# A nanobody against a helical Megasphaera protein

A helical surface that mixes charged and greasy side chains poses a chemical problem: a binder has to bury hydrocarbon without stranding a charge away from water. We met that problem in a crAss001_48 related protein from Megasphaera, possibly one domain of it.

Here is the target: MKDYIYRMMDERKDLATKAYALANFLSNTPIVLNDTEKYLMHEQLEIMNRYIDILDARIDNALLKEQKEDEK

And here is the starting nanobody: QVQLQESGGGTVQPGGSLKLSCSAAPEDIYLIRVMGWFRQAPGQEREFVAGITVRGGRTYYADSVKGRFTISRDNAMNAVYLQMNSVKAEDTAVYYCAAGNNVRGLNRVESVDYWGQGTQVTVSS

The two are predicted to dock like this:
Amino acid sequence: MKDYIYRMMDERKDLATKAYALANFLSNTPIVLNDTEKYLMHEQLEIMNRYIDILDARIDNALLKEQKEDEK
Amino acid sequence: QVQLQESGGGTVQPGGSLKLSCSAAPEDIYLIRVMGWFRQAPGQEREFVAGITVRGGRTYYADSVKGRFTISRDNAMNAVYLQMNSVKAEDTAVYYCAAGNNVRGLNRVESVDYWGQGTQVTVSS
């Protein structure tokens, strides 16, 4: 498996850990957030989740491409 | 590192229904890409039953259970369910929750990263 695929997997893992931490903070924080803070942090989480989806798609495509090369 | 907890096993009559569940901690769900079910009857190899992608919710089934079993996940993404309808004697097995990161290989035992402890399903007259 090529090195860039491992790097995408590592990046996905790190991003998922951070996205979970942000989601947990938004759900459980005792801190009172203003409307702007709430909006921006929820937007950030949405972007992180979309990025995870893209990394997953890129990983799947890269693995499929390697499978086809190995079948030759 | 990922802990999977199965429940819902038991005895059911042929033609009956049973619902299995498998849960993981919310942080563990973020780290896995696919969850599903395998089963093992006495003297047999562990075989794929059904799988679902954690993100996107795409479902996959072994031919032997298509149209009878339905895999789903809850909205909180903390649990995966296997609804078993129209059960047959050949469905008798220990059912294992499975999770991993290899979506292409989700139906292969060697592609599973994490296993549950198993729950017995017995179909008897």

Every structure and outcome you will meet was a model's prediction, with nothing measured in a lab. Numbering runs sequentially along each chain, not by an antibody scheme. Residues belong to the binder unless I assign them to the target.

## The binding loops

The starting design had no reliably modelled position on the target. The first variant put tryptophan in place of Val54 in CDR2, with alanine in place of Gly100 and isoleucine in place of Leu106 in CDR3. The complex was predicted to be less stable. Neither design docked convincingly, so contacts could not say why.

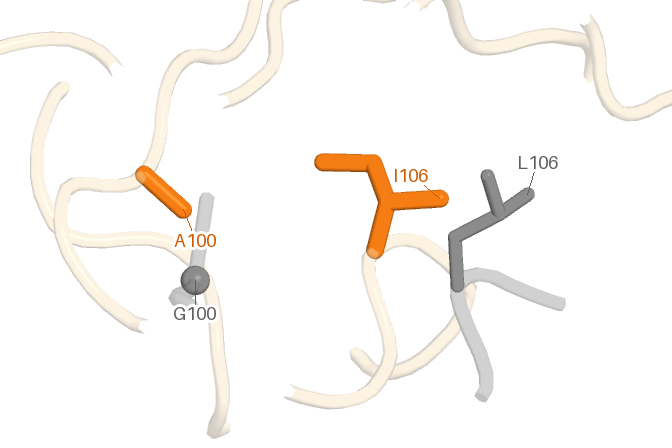
Isoleucine replaces Leu106 and alanine Gly100, with old side chains gray, new ones orange, and no target residue (blue in later views) near enough to draw. Each close-up shows one of several predicted models, with close polar atoms joined by dashes; the text goes by what most predictions agree on, which may be fewer bonds.

In CDR1 came tryptophan in place of Ile32 and isoleucine in place of Arg33. The computed verdict was an impaired binder. Adding bulk and removing a charge left the placement uncertain.

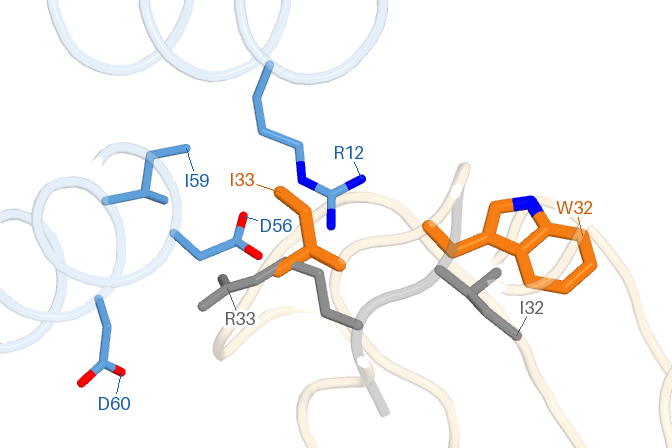
Isoleucine replaces Arg33 and tryptophan Ile32, shown with target Arg12, Asp56, Ile59 and Asp60.

Isoleucine in place of Glu27, with glutamine in place of Leu31, computed as negative for binding. This moved hydrophobic character along CDR1, again with no dependable interface to inspect.

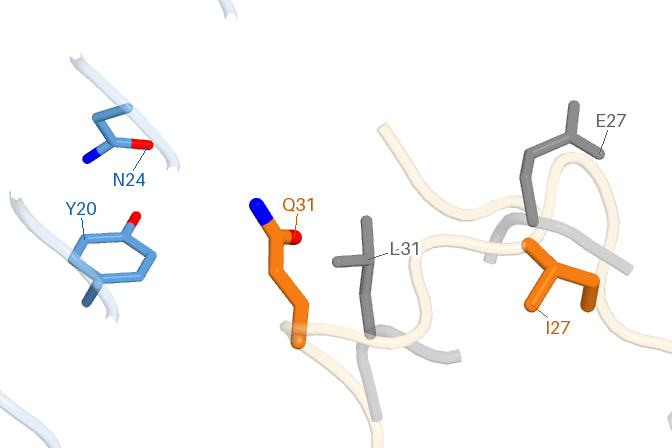
Glutamine replaces Leu31 and isoleucine Glu27, shown with target Tyr20 and Asn24.

It seemed that tyrosine in place of Leu31 and glycine in place of Arg55 left predicted affinity lower. The docking stayed unresolved, and so did the cause.

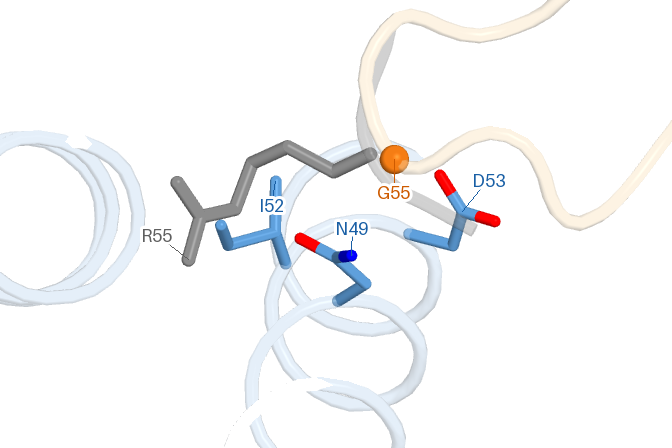
Glycine replaces Arg55, shown with target Asn49, Ile52 and Asp53.

Following isoleucine in place of Tyr30, tryptophan in place of Leu31 and asparagine in place of Arg33, the modelled complex was less stable. Shifting the aromatic ring one position along gave no trustworthy arrangement.

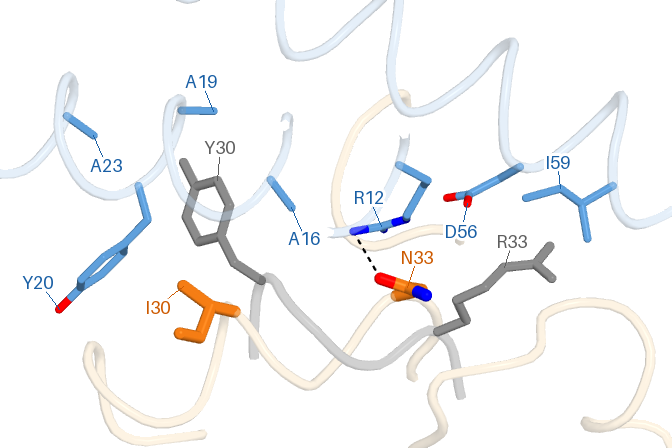
Isoleucine replaces Tyr30 and asparagine Arg33, shown with target residues including Arg12, Tyr20 and Asp56.

For glycine in place of Pro26 and threonine in place of Arg33, the prediction was a poorer binder. Glycine generally loosens a loop, but there were no reliable contacts to test that explanation. The starting design remained the best design so far.

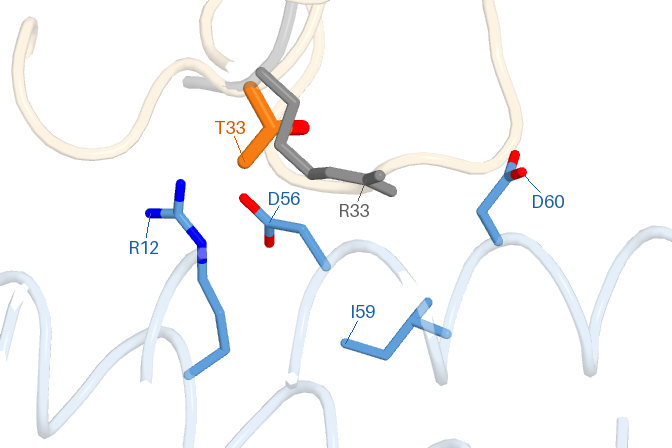
Threonine replaces Arg33, shown with target Arg12, Asp56, Ile59 and Asp60.

## CDR2, CDR3 and their neighbors in CDR1

Valine in place of Gly56, aspartate in place of Tyr60 and isoleucine in place of Val103 computed as strongly positive for binding. Now there was a defined interface. Val56 rested against target Asp56 and Ala57, and Ile103 against target Tyr6 and Met9, while the binder's Asp60 found no lasting partner. Extra hydrocarbon on two loops plausibly helped seat the nanobody. All three mutations were carried forward.

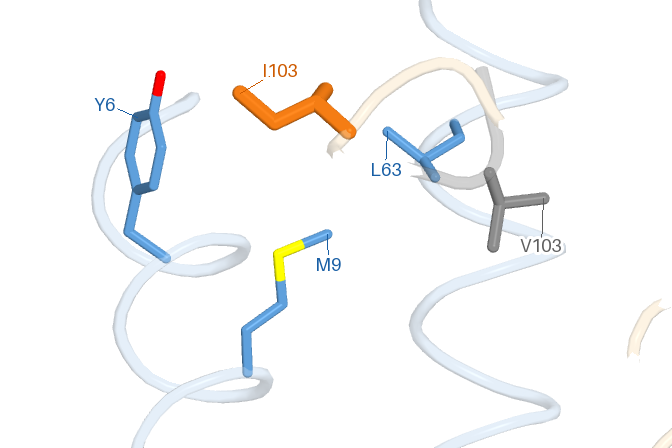
Isoleucine replaces Val103, shown with target Tyr6, Met9 and Leu63.

Alanine in place of Tyr30, glutamine in place of Arg33 and histidine in place of Arg104 appeared to leave predicted affinity far lower. The model could no longer place the binder. Tyr30 had lain against target Ala19 and Tyr20 and hydrogen-bonded to target Asn49 and, through its backbone, Arg12. Arg33 had packed against target Asp56 and Ile59, while Arg104 only grazed the target. I suspected the missing ring, though the blame could not be divided.

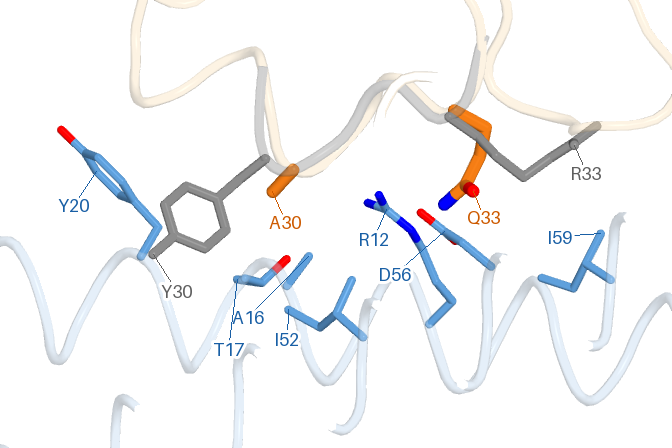
Alanine replaces Tyr30 and glutamine Arg33, shown with target residues including Arg12, Tyr20 and Asp56.

With glycine back in place of Val56, valine back in place of Ile103 and valine in place of Gly100, the predicted complex was much less stable. Gly56 lost its hold, Val103 merely brushed target Met9 and Leu63, and Val100 made no regular contact. Arg58 left target Leu64, and a new salt bridge from Arg33 to target Asp60 did not compensate. This supported the value of the larger side chains at 56 and 103, although Val100 might have done harm too.

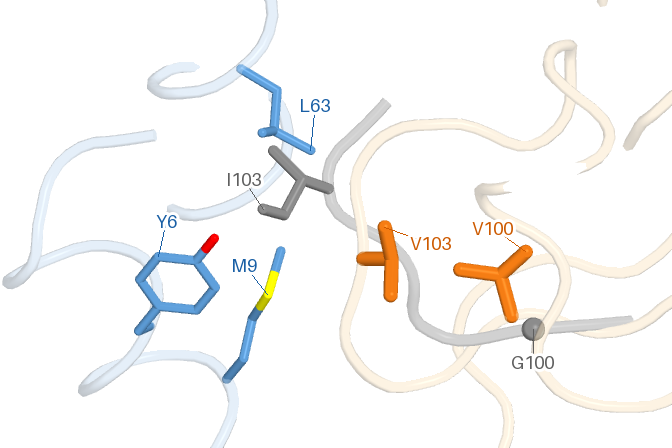
Valine replaces both Ile103 and Gly100, shown with target Tyr6, Met9 and Leu63.

For tryptophan in place of Asp28, tyrosine in place of Arg33 and methionine in place of Ile103, the computed verdict was an improved binder. Trp28 met target Tyr20, where aspartate had held nothing, and Tyr33 kept target Asp56 but not Ile59. Met103 spread across target Met9, Arg12, Lys13 and Ile59, perhaps because an unbranched chain follows an uneven surface well. Glu27 also reached target Ala23 and Ser27, and Leu31 reached target Ala16, while Val56 left target Ala57. This became the best design so far.

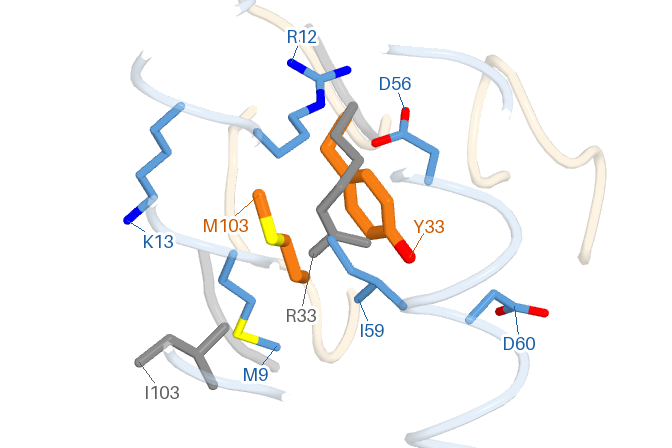
Methionine replaces Ile103 and tyrosine Arg33, shown with target residues including Met9, Arg12, Asp56 and Ile59.

## The surface around target Asp56

Phenylalanine in place of Tyr30, threonine in place of Arg55 and leucine in place of Met103 computed as heavily negative for binding. No credible docking survived. Arg55 had formed salt bridges with target Asp53 and Asp56, hydrogen-bonded to target Asn49 and packed against target Ile52, despite the like charge of target Arg12 nearby. Threonine has neither that reach nor that charge, though the lost hydroxyl at 30 and the branching at 103 might also have mattered.

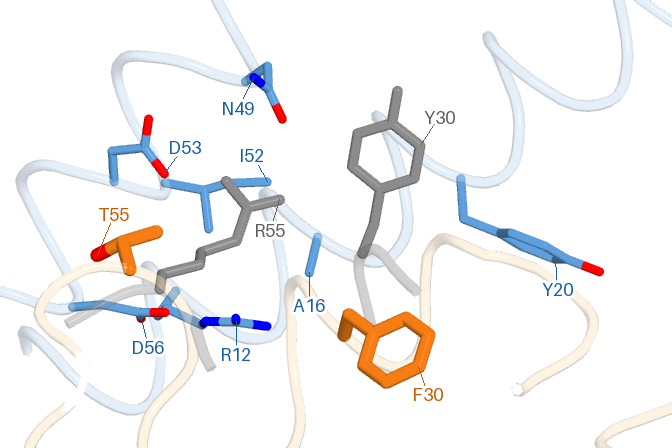
Threonine replaces Arg55 and phenylalanine Tyr30, shown with target residues including Tyr20, Asn49, Asp53 and Asp56.

Valine in place of Ile32, alanine in place of Arg55 and threonine in place of Asn101 seemed to leave modelled affinity far lower. The placement again became unreliable. Ile32 had hydrogen-bonded to target Arg12 through its backbone, which valine shares, and Asn101 had leaned on target Lys13. Losing the arginine's network was the likeliest cause.

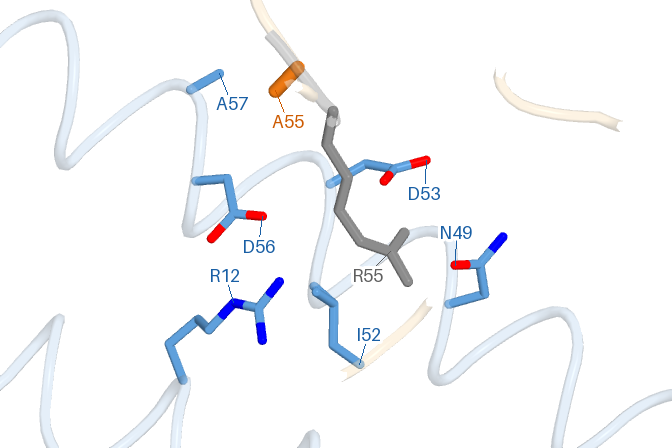
Alanine replaces Arg55, shown with target residues including Asn49, Asp53 and Asp56.

Following serine in place of Trp28 and tyrosine back in place of the binder's Asp60, the complex was predicted to be more stable. Ser28 only skimmed target Tyr20, so the big ring was dispensable. Tyr60 just reached target Asp60, and removing a negative charge near that acid may have helped. Tyr30 gained target Ile52, Tyr33 gained target Ile59, and Met103 traded target Arg12 and Lys13 for Leu63, while Glu27 lost its hydrogen bond to target Ser27. Both mutations were kept.

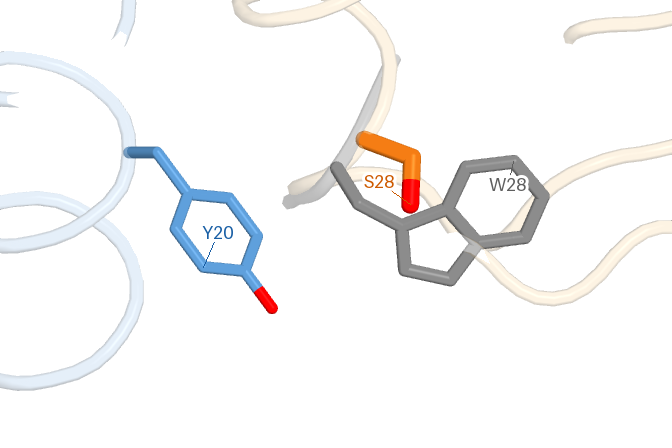
Serine replaces Trp28, shown with target Tyr20.

For lysine in place of Tyr33, leucine in place of Val56 and glycine in place of Asn101, the prediction was a badly impaired binder. Position 33 moved from target Asp56 and Ile59 to target Arg12, possibly an unwelcome meeting of positive charges. Leu56 kept target Asp60 but exchanged target Asp56 for Ala57, and Gly101 let go of target Lys13. The damage spread: Ile32 lost its backbone bond, Tyr30 left target Ile52, and Arg58 stopped packing against target Asp60.

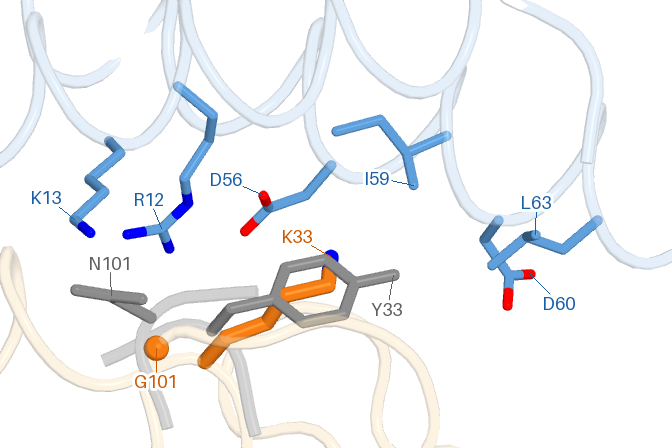
Lysine replaces Tyr33 and glycine Asn101, shown with target residues including Arg12, Lys13, Asp56 and Ile59.

Methionine in place of Arg55, with leucine in place of Arg104, computed as sharply negative for binding. The binder had no settled position. Arg104 had been resting on target Tyr6, and Arg55 had bridged target Asp53 and Asp56. Methionine offers length without charge, which suggested that length alone was insufficient at 55, though the second mutation clouded the test.

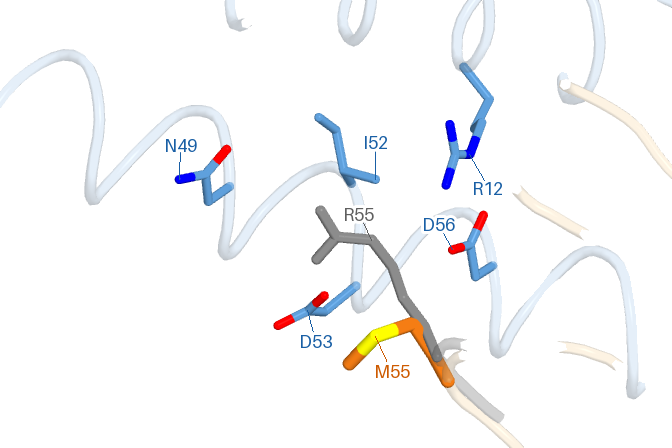
Methionine replaces Arg55, shown with target residues including Ile52, Asp53 and Asp56.

It seemed that alanine in place of Tyr33, asparagine in place of Tyr60 and lysine in place of Arg104 left predicted affinity higher. Ala33 gave up the ring's packing and only brushed target Arg12 and Asp56. Met103 left target Leu63 for Asp56 and Ile59, the very residues that ring had covered, so the smaller side chain may have made room. Leu31 gained a backbone hydrogen bond to target Arg12, Lys104 lay against target Met9 rather than Tyr6, and Asn60 had no steady partner. These mutations were kept too.

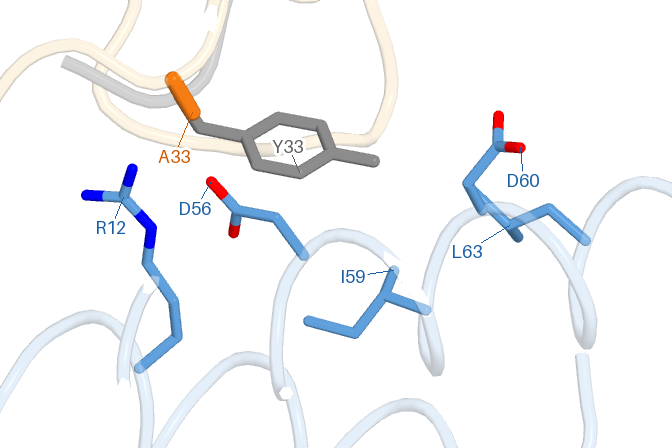
Alanine replaces Tyr33, shown with target Arg12, Asp56, Ile59, Asp60 and Leu63.

## The whole interface

That variant was the best overall, confidently modelled and predicted to bind far better than the start. It carried Ser28, Ala33, Val56, Asn60, Met103 and Lys104.

Here is its sequence: QVQLQESGGGTVQPGGSLKLSCSAAPESIYLIAVMGWFRQAPGQEREFVAGITVRVGRTNYADSVKGRFTISRDNAMNAVYLQMNSVKAEDTAVYYCAAGNNMKGLNRVESVDYWGQGTQVTVSS

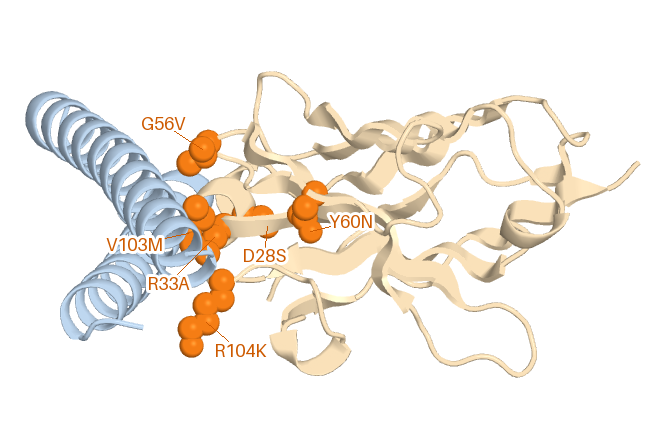
The final complex has the target pale blue, the binder pale orange, and side chains that differ from the start as orange spheres.

So what did this target want? No mutation was tested alone, so these preferences were inferred. The predictions favored an aromatic Tyr30 among target Ala19, Tyr20, Ala23, Leu45, Asn49 and Ile52, with the backbone of residues 30 to 32 hydrogen-bonding to target Arg12. Gln1, Glu27 and Leu31 also gathered around target Tyr20.

For the acidic stretch they favored long, positive side chains: Arg55 for target Asp53 and Asp56, and Arg58 for target Asp60. Nearby they favored a compact valine at 56, a flexible, hydrophobic methionine at 103, and lysine at 104 against target Met9. Small residues sufficed at 28 and 33, and a neutral one at 60.

The predictions argued against replacing Arg55 or Tyr30, shrinking positions 56 and 103 together, or putting lysine at 33, beside target Arg12.